Biochemist: Which surface does this nanobody cover on its target, a bacterial metal-sulfur cluster assembly factor?

The target sequence is MSETLAPSQELLLEWLQPVQDPEMLTSLVDLGLIYNIFLDGDAATVKMTLTTPACPSAGYLMQQVKNRLLEHPAVNKADVQLVFEPKWDPATMASDEVKDKLGIW

The starting nanobody is QVQLQESGGGLVQAGGSLRLSCAASGYTSYIDRRGWYRQAPGKEREFVAAINRLGRTKYADSVKGRFTISRDNAKNTVYLQMNSLKPEDTAVYYCAAQIHVLAGEEYWGQGTQVTVSS

Structural biologist: It covers a largely acidic surface of helices, a strand and neighbouring loops. Every structure and outcome here is a prediction, with no measurement behind it. Numbering is sequential along each chain, not by an antibody scheme, and residues are the nanobody's unless I assign them to the target.

Biochemist: How does a candidate with Tyr27 to His, Asn52 to Arg, Lys58 to Leu and Leu102 to Asn rank against the start?

Structural biologist: Far below it in predicted binding. Originally, Tyr27 meets target Glu10, Asn52 and Lys58 touch target Trp105, and Leu102 makes a backbone hydrogen bond with target Ile34. The candidate has no reliable pose, so I cannot say which loss matters.

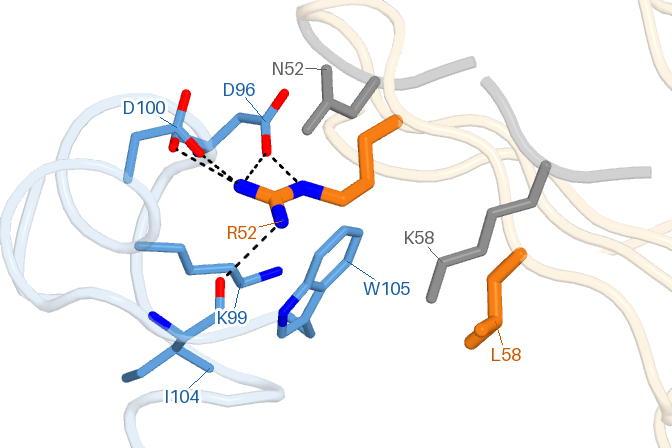
Asn52 to Arg and Lys58 to Leu near target Asp96 and Trp105, with old side chains gray, new ones orange and target residues blue. Only one of the repeated predictions is pictured each time, with dashes for its possible hydrogen bonds; the description keeps to bonds found in a majority of the models.

Biochemist: Do Ser29 to Arg, Asp32 to Ser, His100 to Tyr and Ala103 to Leu help or harm?

Structural biologist: They help predicted binding, and this becomes the parent sequence for further mutations. In CDR1, Arg29 gains a salt bridge to target Glu14, while Ser32 removes a negative charge beside target Asp96 and Glu97. In CDR3, Tyr100 adds a hydrogen bond to target Asp30, and Leu103 reaches target Pro86 as well as Tyr35. Any of these could contribute.

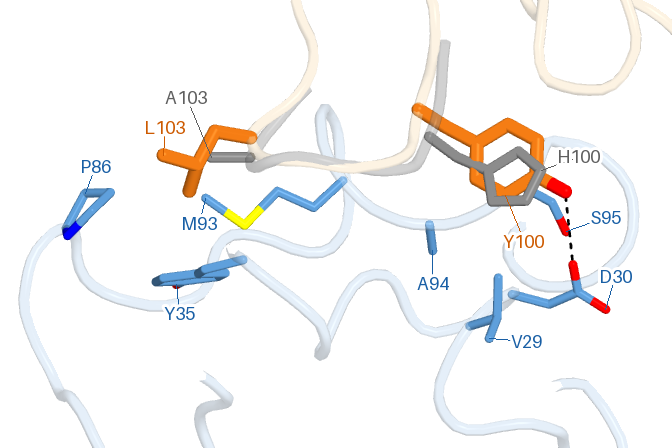
His100 to Tyr and Ala103 to Leu near target Asp30, Tyr35 and Pro86.

Biochemist: With Tyr27 to Leu, Tyr30 to Val and Tyr100 to Gly, does it bind less or more avidly?

Structural biologist: Much less avidly, by prediction, and it cannot be placed with confidence. The three tyrosines hydrogen-bond to target Glu14, Gln17 and Asp30 respectively, and their replacements offer neither rings nor hydroxyls.

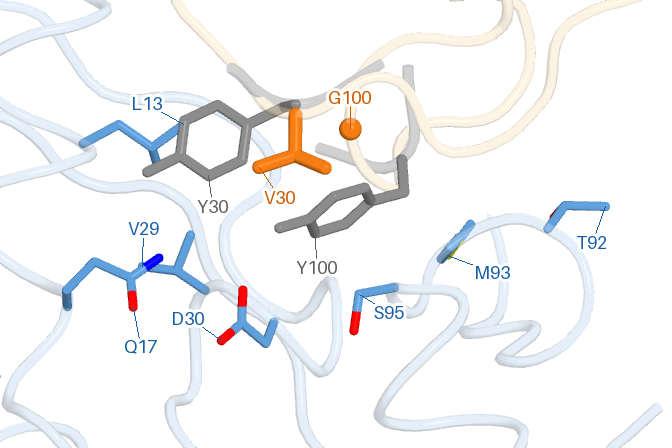
Tyr100 to Gly and Tyr30 to Val, overlaid on the parent's pose near target Gln17 and Asp30.

Biochemist: Is Arg53 to Ser with Leu54 to Phe and Leu102 to Tyr a gain, a loss or neutral?

Structural biologist: A large predicted loss. Ser53 trades a salt bridge with target Glu97 for a hydrogen bond to target Asp96, Phe54 keeps leucine's partners, and Tyr102 additionally reaches target Ile37. These contacts don't readily explain the drop.

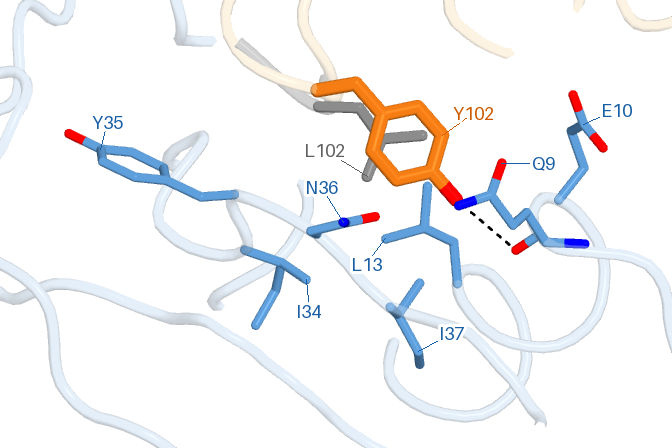
Leu102 to Tyr near target Gln9, Leu13 and Ile37.

Biochemist: Where does Arg56 to Ser rank?

Structural biologist: About level in the predictions, so the parent sequence stays. A salt bridge to target Asp100 and most of this residue's contact with target Trp105 go, but Arg33, Ala50 and Lys58 now meet that tryptophan, perhaps compensating.

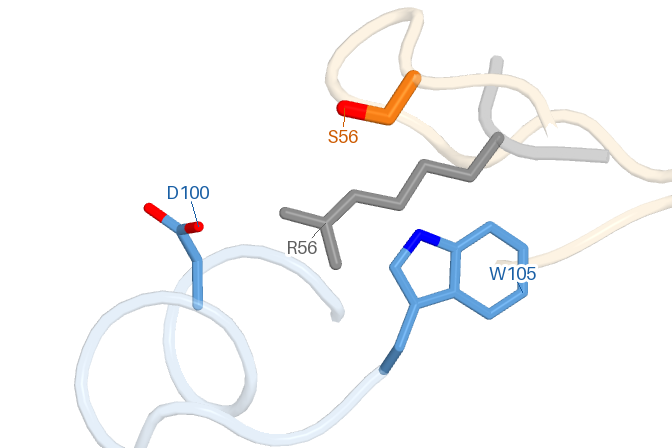
Arg56 to Ser near target Asp100 and Trp105.

Biochemist: Tell me plainly whether Arg29 to Phe, Arg53 to His, Tyr100 to Trp and Leu102 to Asn help or harm.

Structural biologist: They harm predicted binding badly. No dependable pose emerges, though losing the arginines that pair with target Glu14 and Glu97, and the hydroxyl that bonds to target Asp30, may contribute.

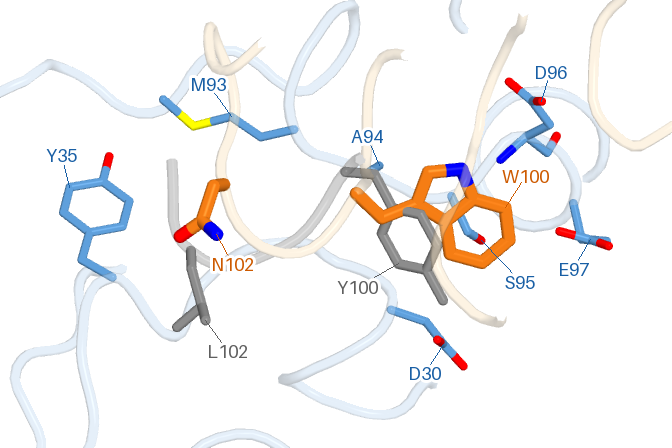
Tyr100 to Trp and Leu102 to Asn, overlaid on the parent's pose near target Asp30 and Tyr35.

Biochemist: Does the Leu103 to Ile candidate bind less or more avidly?

Structural biologist: Less avidly, as modelled. Both isomers lie against target Tyr35 and Pro86, so the contacts give no explanation. Branching nearer the backbone may fit less comfortably.

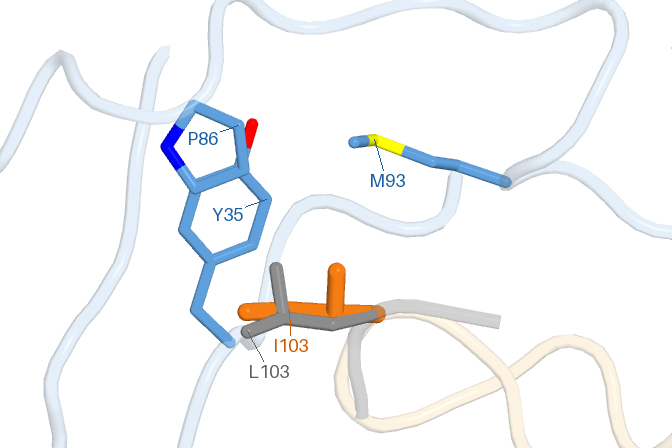
Leu103 to Ile near target Tyr35 and Pro86.

Biochemist: How would you label Leu54 to Asn?

Structural biologist: A predicted loss. This CDR2 leucine rests against target Asp96, Glu97 and Asp100. Asparagine replaces that packing with hydrogen bonds, which probably repay too little, since those exposed groups can already bond to water.

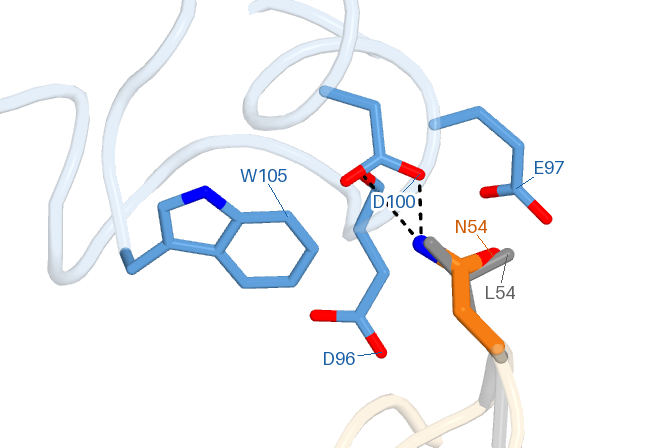
Leu54 to Asn near target Asp96, Glu97 and Asp100.

Biochemist: How do Arg56 to His, Leu102 to Gln and Leu103 to Met rank together?

Structural biologist: Far below the parent sequence in predicted binding, without a trustworthy pose. Serine is tolerated at 56, so I suspect the leucines, which cover target Leu13 and Tyr35, but nothing here isolates them.

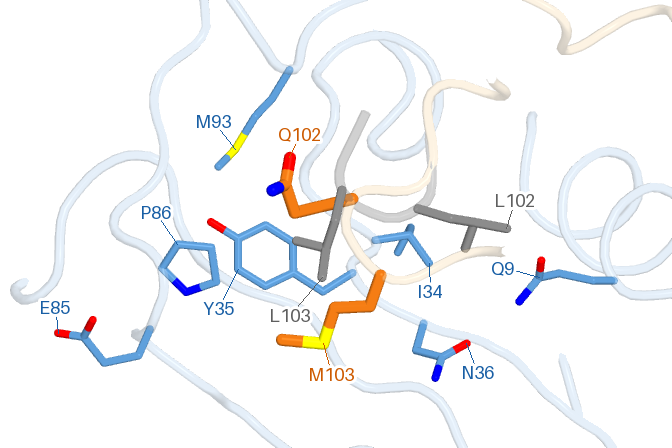
Leu102 to Gln and Leu103 to Met near target Gln9, Tyr35 and Pro86.

Biochemist: Does Arg53 to Lys help or harm?

Structural biologist: It helps, by prediction, and joins the parent sequence. Lysine keeps the packing and backbone hydrogen bond with target Asp96 but loses the salt bridge to target Glu97, which is apparently dispensable. Arg33 and Lys58 gain contact with target Trp105, though the cause of the improvement is unclear.

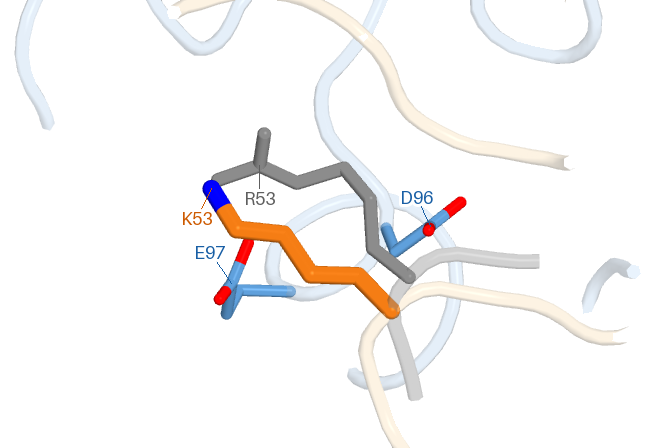
Arg53 to Lys near target Asp96 and Glu97.

Biochemist: Is binding less or more avid with Leu102 to Tyr alone?

Structural biologist: Far less avid, the prediction says, with no settled pose. Leucine sits among target Gln9, Leu13 and Asn36, where tyrosine may be too bulky. This mutation could also account for the earlier drop involving Tyr102.

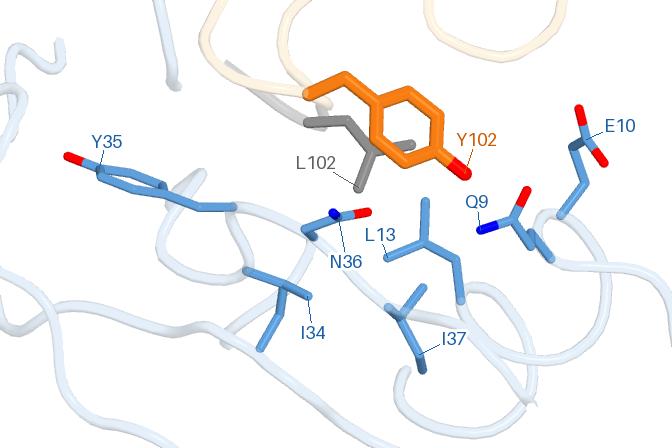
Leu102 to Tyr near target Gln9, Leu13 and Asn36.

Biochemist: Glu105 to Arg: gain, loss or neutral?

Structural biologist: A predicted gain, and it is carried forward. Neither side chain at this CDR3 position touches the target consistently, so contacts don't explain it. Reversing the charge may improve longer-range attraction to the acidic surface.

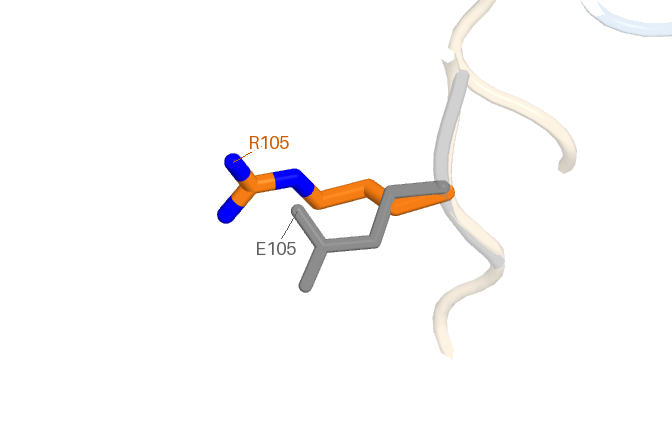
Glu105 to Arg, with no target residue close enough to draw.

Biochemist: Where do Thr57 to Val, Tyr100 to Phe and Leu102 to Phe place a candidate?

Structural biologist: Below the parent sequence, as computed. Position 57 only grazes target Trp105 either way. Phe100 keeps its packing but cannot hydrogen-bond to target Asp30, while Phe102 extends to target Ile37. The missing hydroxyl or the added bulk could be responsible.

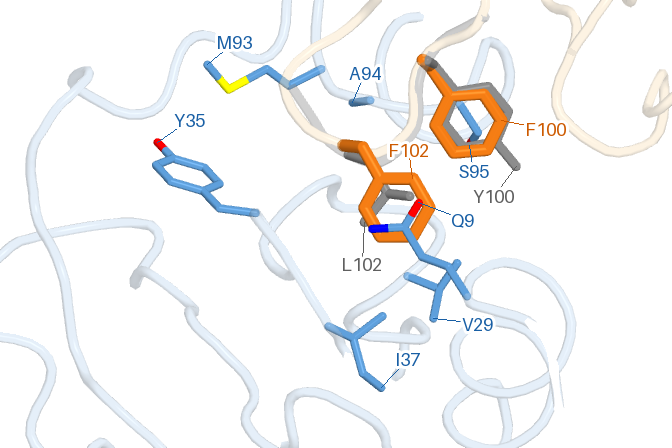
Tyr100 to Phe and Leu102 to Phe near target Ile37 and Met93.

Biochemist: Do Arg29 to Ser, Ser32 to Asp and Tyr100 to His help or harm?

Structural biologist: They do great harm to predicted binding, leaving the pose uncertain. These reversions remove the side chains bonding to target Glu14 and Asp30 and put an acid back near target Asp96.

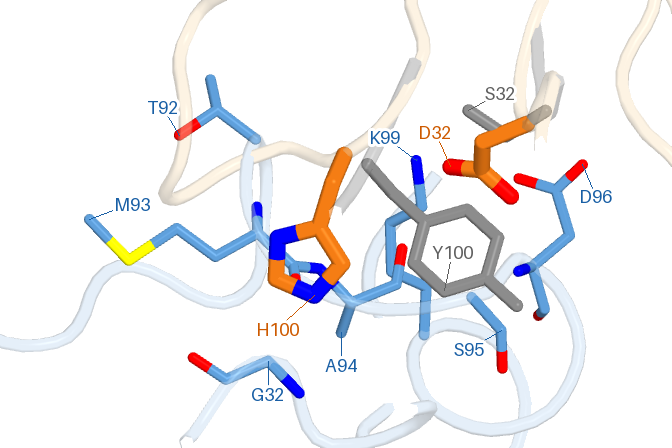
Tyr100 to His and Ser32 to Asp, overlaid on the parent's pose near target Ser95 and Asp96.

Biochemist: Do Tyr27 to Met, Arg29 to Gln, Ser32 to Arg and Ala50 to Trp make binding less or more avid?

Structural biologist: Much less avid, as modelled. Met27 loses the hydrogen bond to target Glu14, Gln29 loses the salt bridge there, and Trp50 fails to keep alanine's contact with target Trp105. Arg32 gains hydrogen bonds to the target's backbone but approaches target Lys99, a like charge.

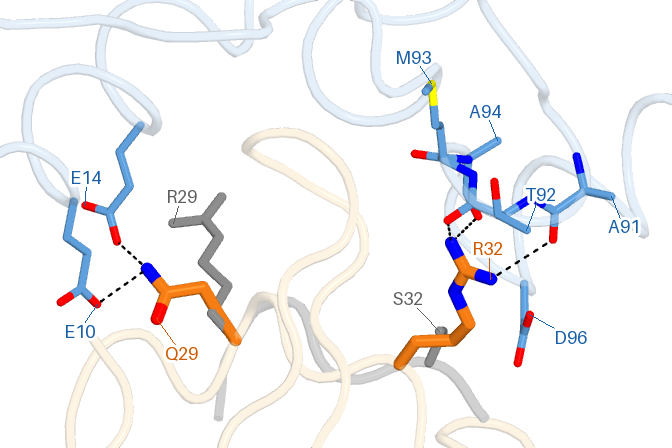
Ser32 to Arg and Arg29 to Gln near target Glu10, Glu14 and Thr92.

Biochemist: What label goes on Arg34 to Met, Ala50 to Leu and Arg56 to Ser?

Structural biologist: A predicted gain, and all three enter the parent sequence. Leu50 offers target Trp105 a larger nonpolar side chain, and Ser56 swaps a salt bridge with target Asp100 for packing and a hydrogen bond to that tryptophan. Position 34 has no lasting contact before or after. Ser56 alone is neutral in an earlier parent, so the benefit probably depends on its company.

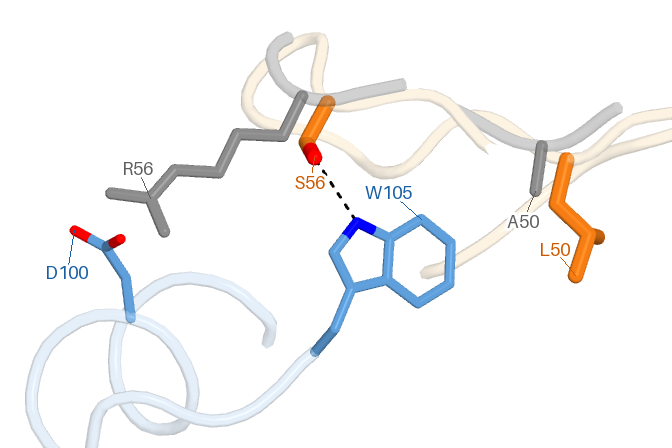
Arg56 to Ser and Ala50 to Leu near target Asp100 and Trp105.

Biochemist: How do Leu50 to Lys, Asn52 to Tyr, Leu102 to His and Leu103 to Trp rank?

Structural biologist: Far below the parent sequence in the predictions, with no credible placement. Leucines that meet target Trp105, Leu13 and Tyr35 become charged, polar or bulky, plausibly spoiling their fit.

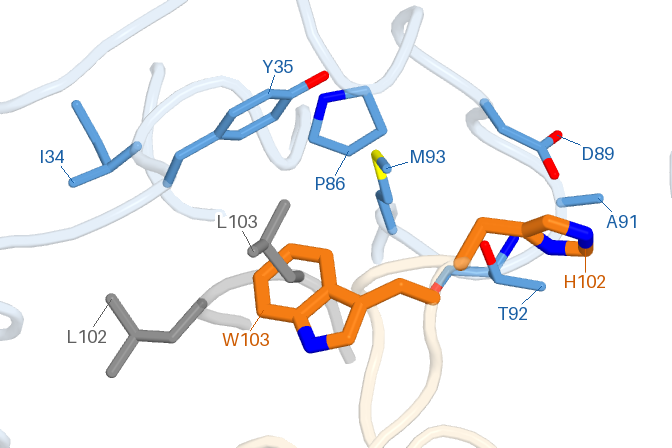
Leu102 to His and Leu103 to Trp, overlaid on the parent's pose near target Tyr35 and Pro86.

Biochemist: Do Leu50 to Ala, Ser56 to Arg and Tyr100 to His help or harm?

Structural biologist: They harm computed binding severely. Ala50 loses touch with target Trp105, and His100 bonds to the backbone of target Met93 instead of target Asp30. Arg56 regains its salt bridge to target Asp100, apparently without making up the difference.

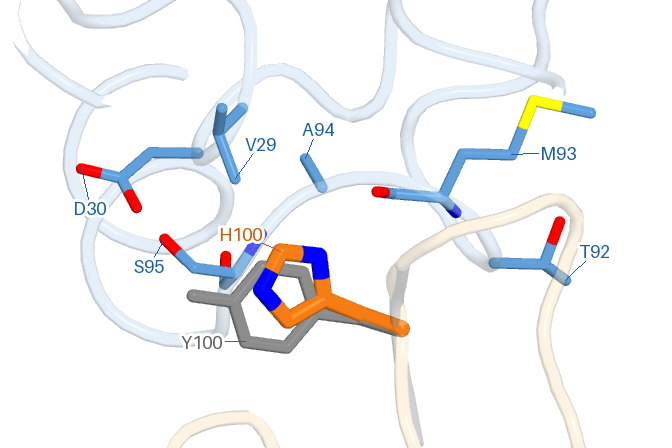
Tyr100 to His near target Asp30 and Met93.

Biochemist: With Arg29 to Ser, Lys53 to Arg and Tyr100 to His, does it bind less or more avidly?

Structural biologist: Far less avidly, by prediction. The parent's Arg29 lies against target Glu14 and its Tyr100 bonds to target Asp30, but without a reliable pose I cannot divide the loss among the three reversions.

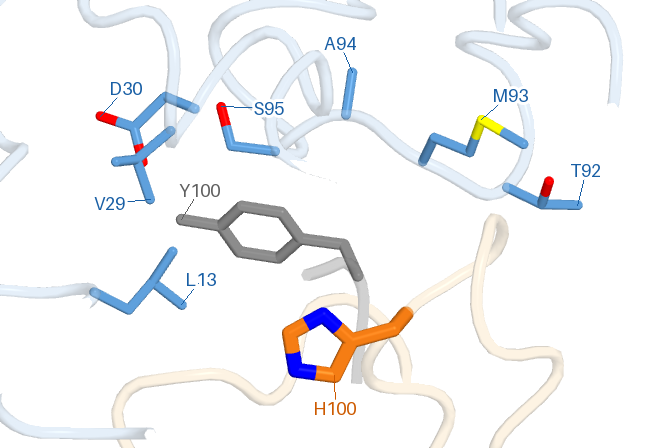
Tyr100 to His, overlaid on the parent's pose near target Asp30 and Met93.

Biochemist: Which candidate is best overall?

Structural biologist: The one that adds Met34, Leu50 and Ser56 to the inherited Arg29, Ser32, Lys53, Tyr100, Leu103 and Arg105. Its predicted binding is far better than the start's, and its interface is modelled with confidence.

Its sequence is QVQLQESGGGLVQAGGSLRLSCAASGYTRYISRMGWYRQAPGKEREFVALINKLGSTKYADSVKGRFTISRDNAKNTVYLQMNSLKPEDTAVYYCAAQIYVLLGREYWGQGTQVTVSS

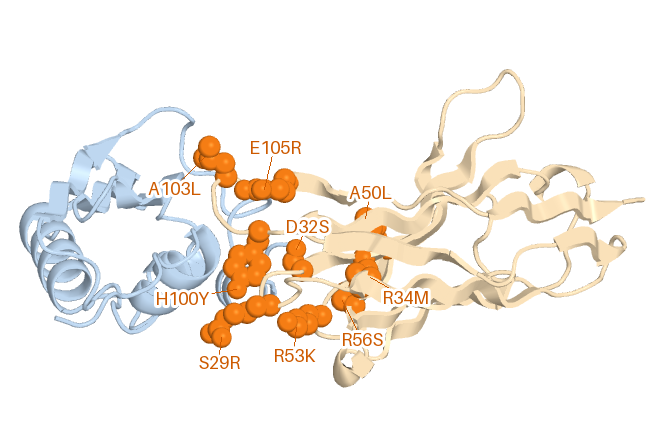
The final complex, with the target pale blue, the nanobody pale orange and side chains that differ from the start as orange spheres.

Biochemist: So what does this target want from a binder?

Structural biologist: In CDR3, the predictions favor Tyr100, with its hydroxyl on target Asp30, then Leu102 against target Leu13 and Leu103 against target Tyr35 and Pro86. In CDR1, they favor Tyr27, Arg29 and Tyr30 along the helix bearing target Glu14, with a small, neutral residue at 32. In CDR2, they favor Lys53 and nonpolar Leu54 beside target Asp96, and Leu50 and Ser56 around target Trp105. Arginine beats glutamate at the nanobody's position 105, even without steady contact.

Single mutations support the preferences at 53, 54, 102, 103 and 105, while the rest are inferred from combinations. The predictions argue against asparagine at 54, tyrosine at 102, isoleucine at 103 and probably acids facing this surface. They also caution against giving up good packing merely to add a hydrogen bond or salt bridge.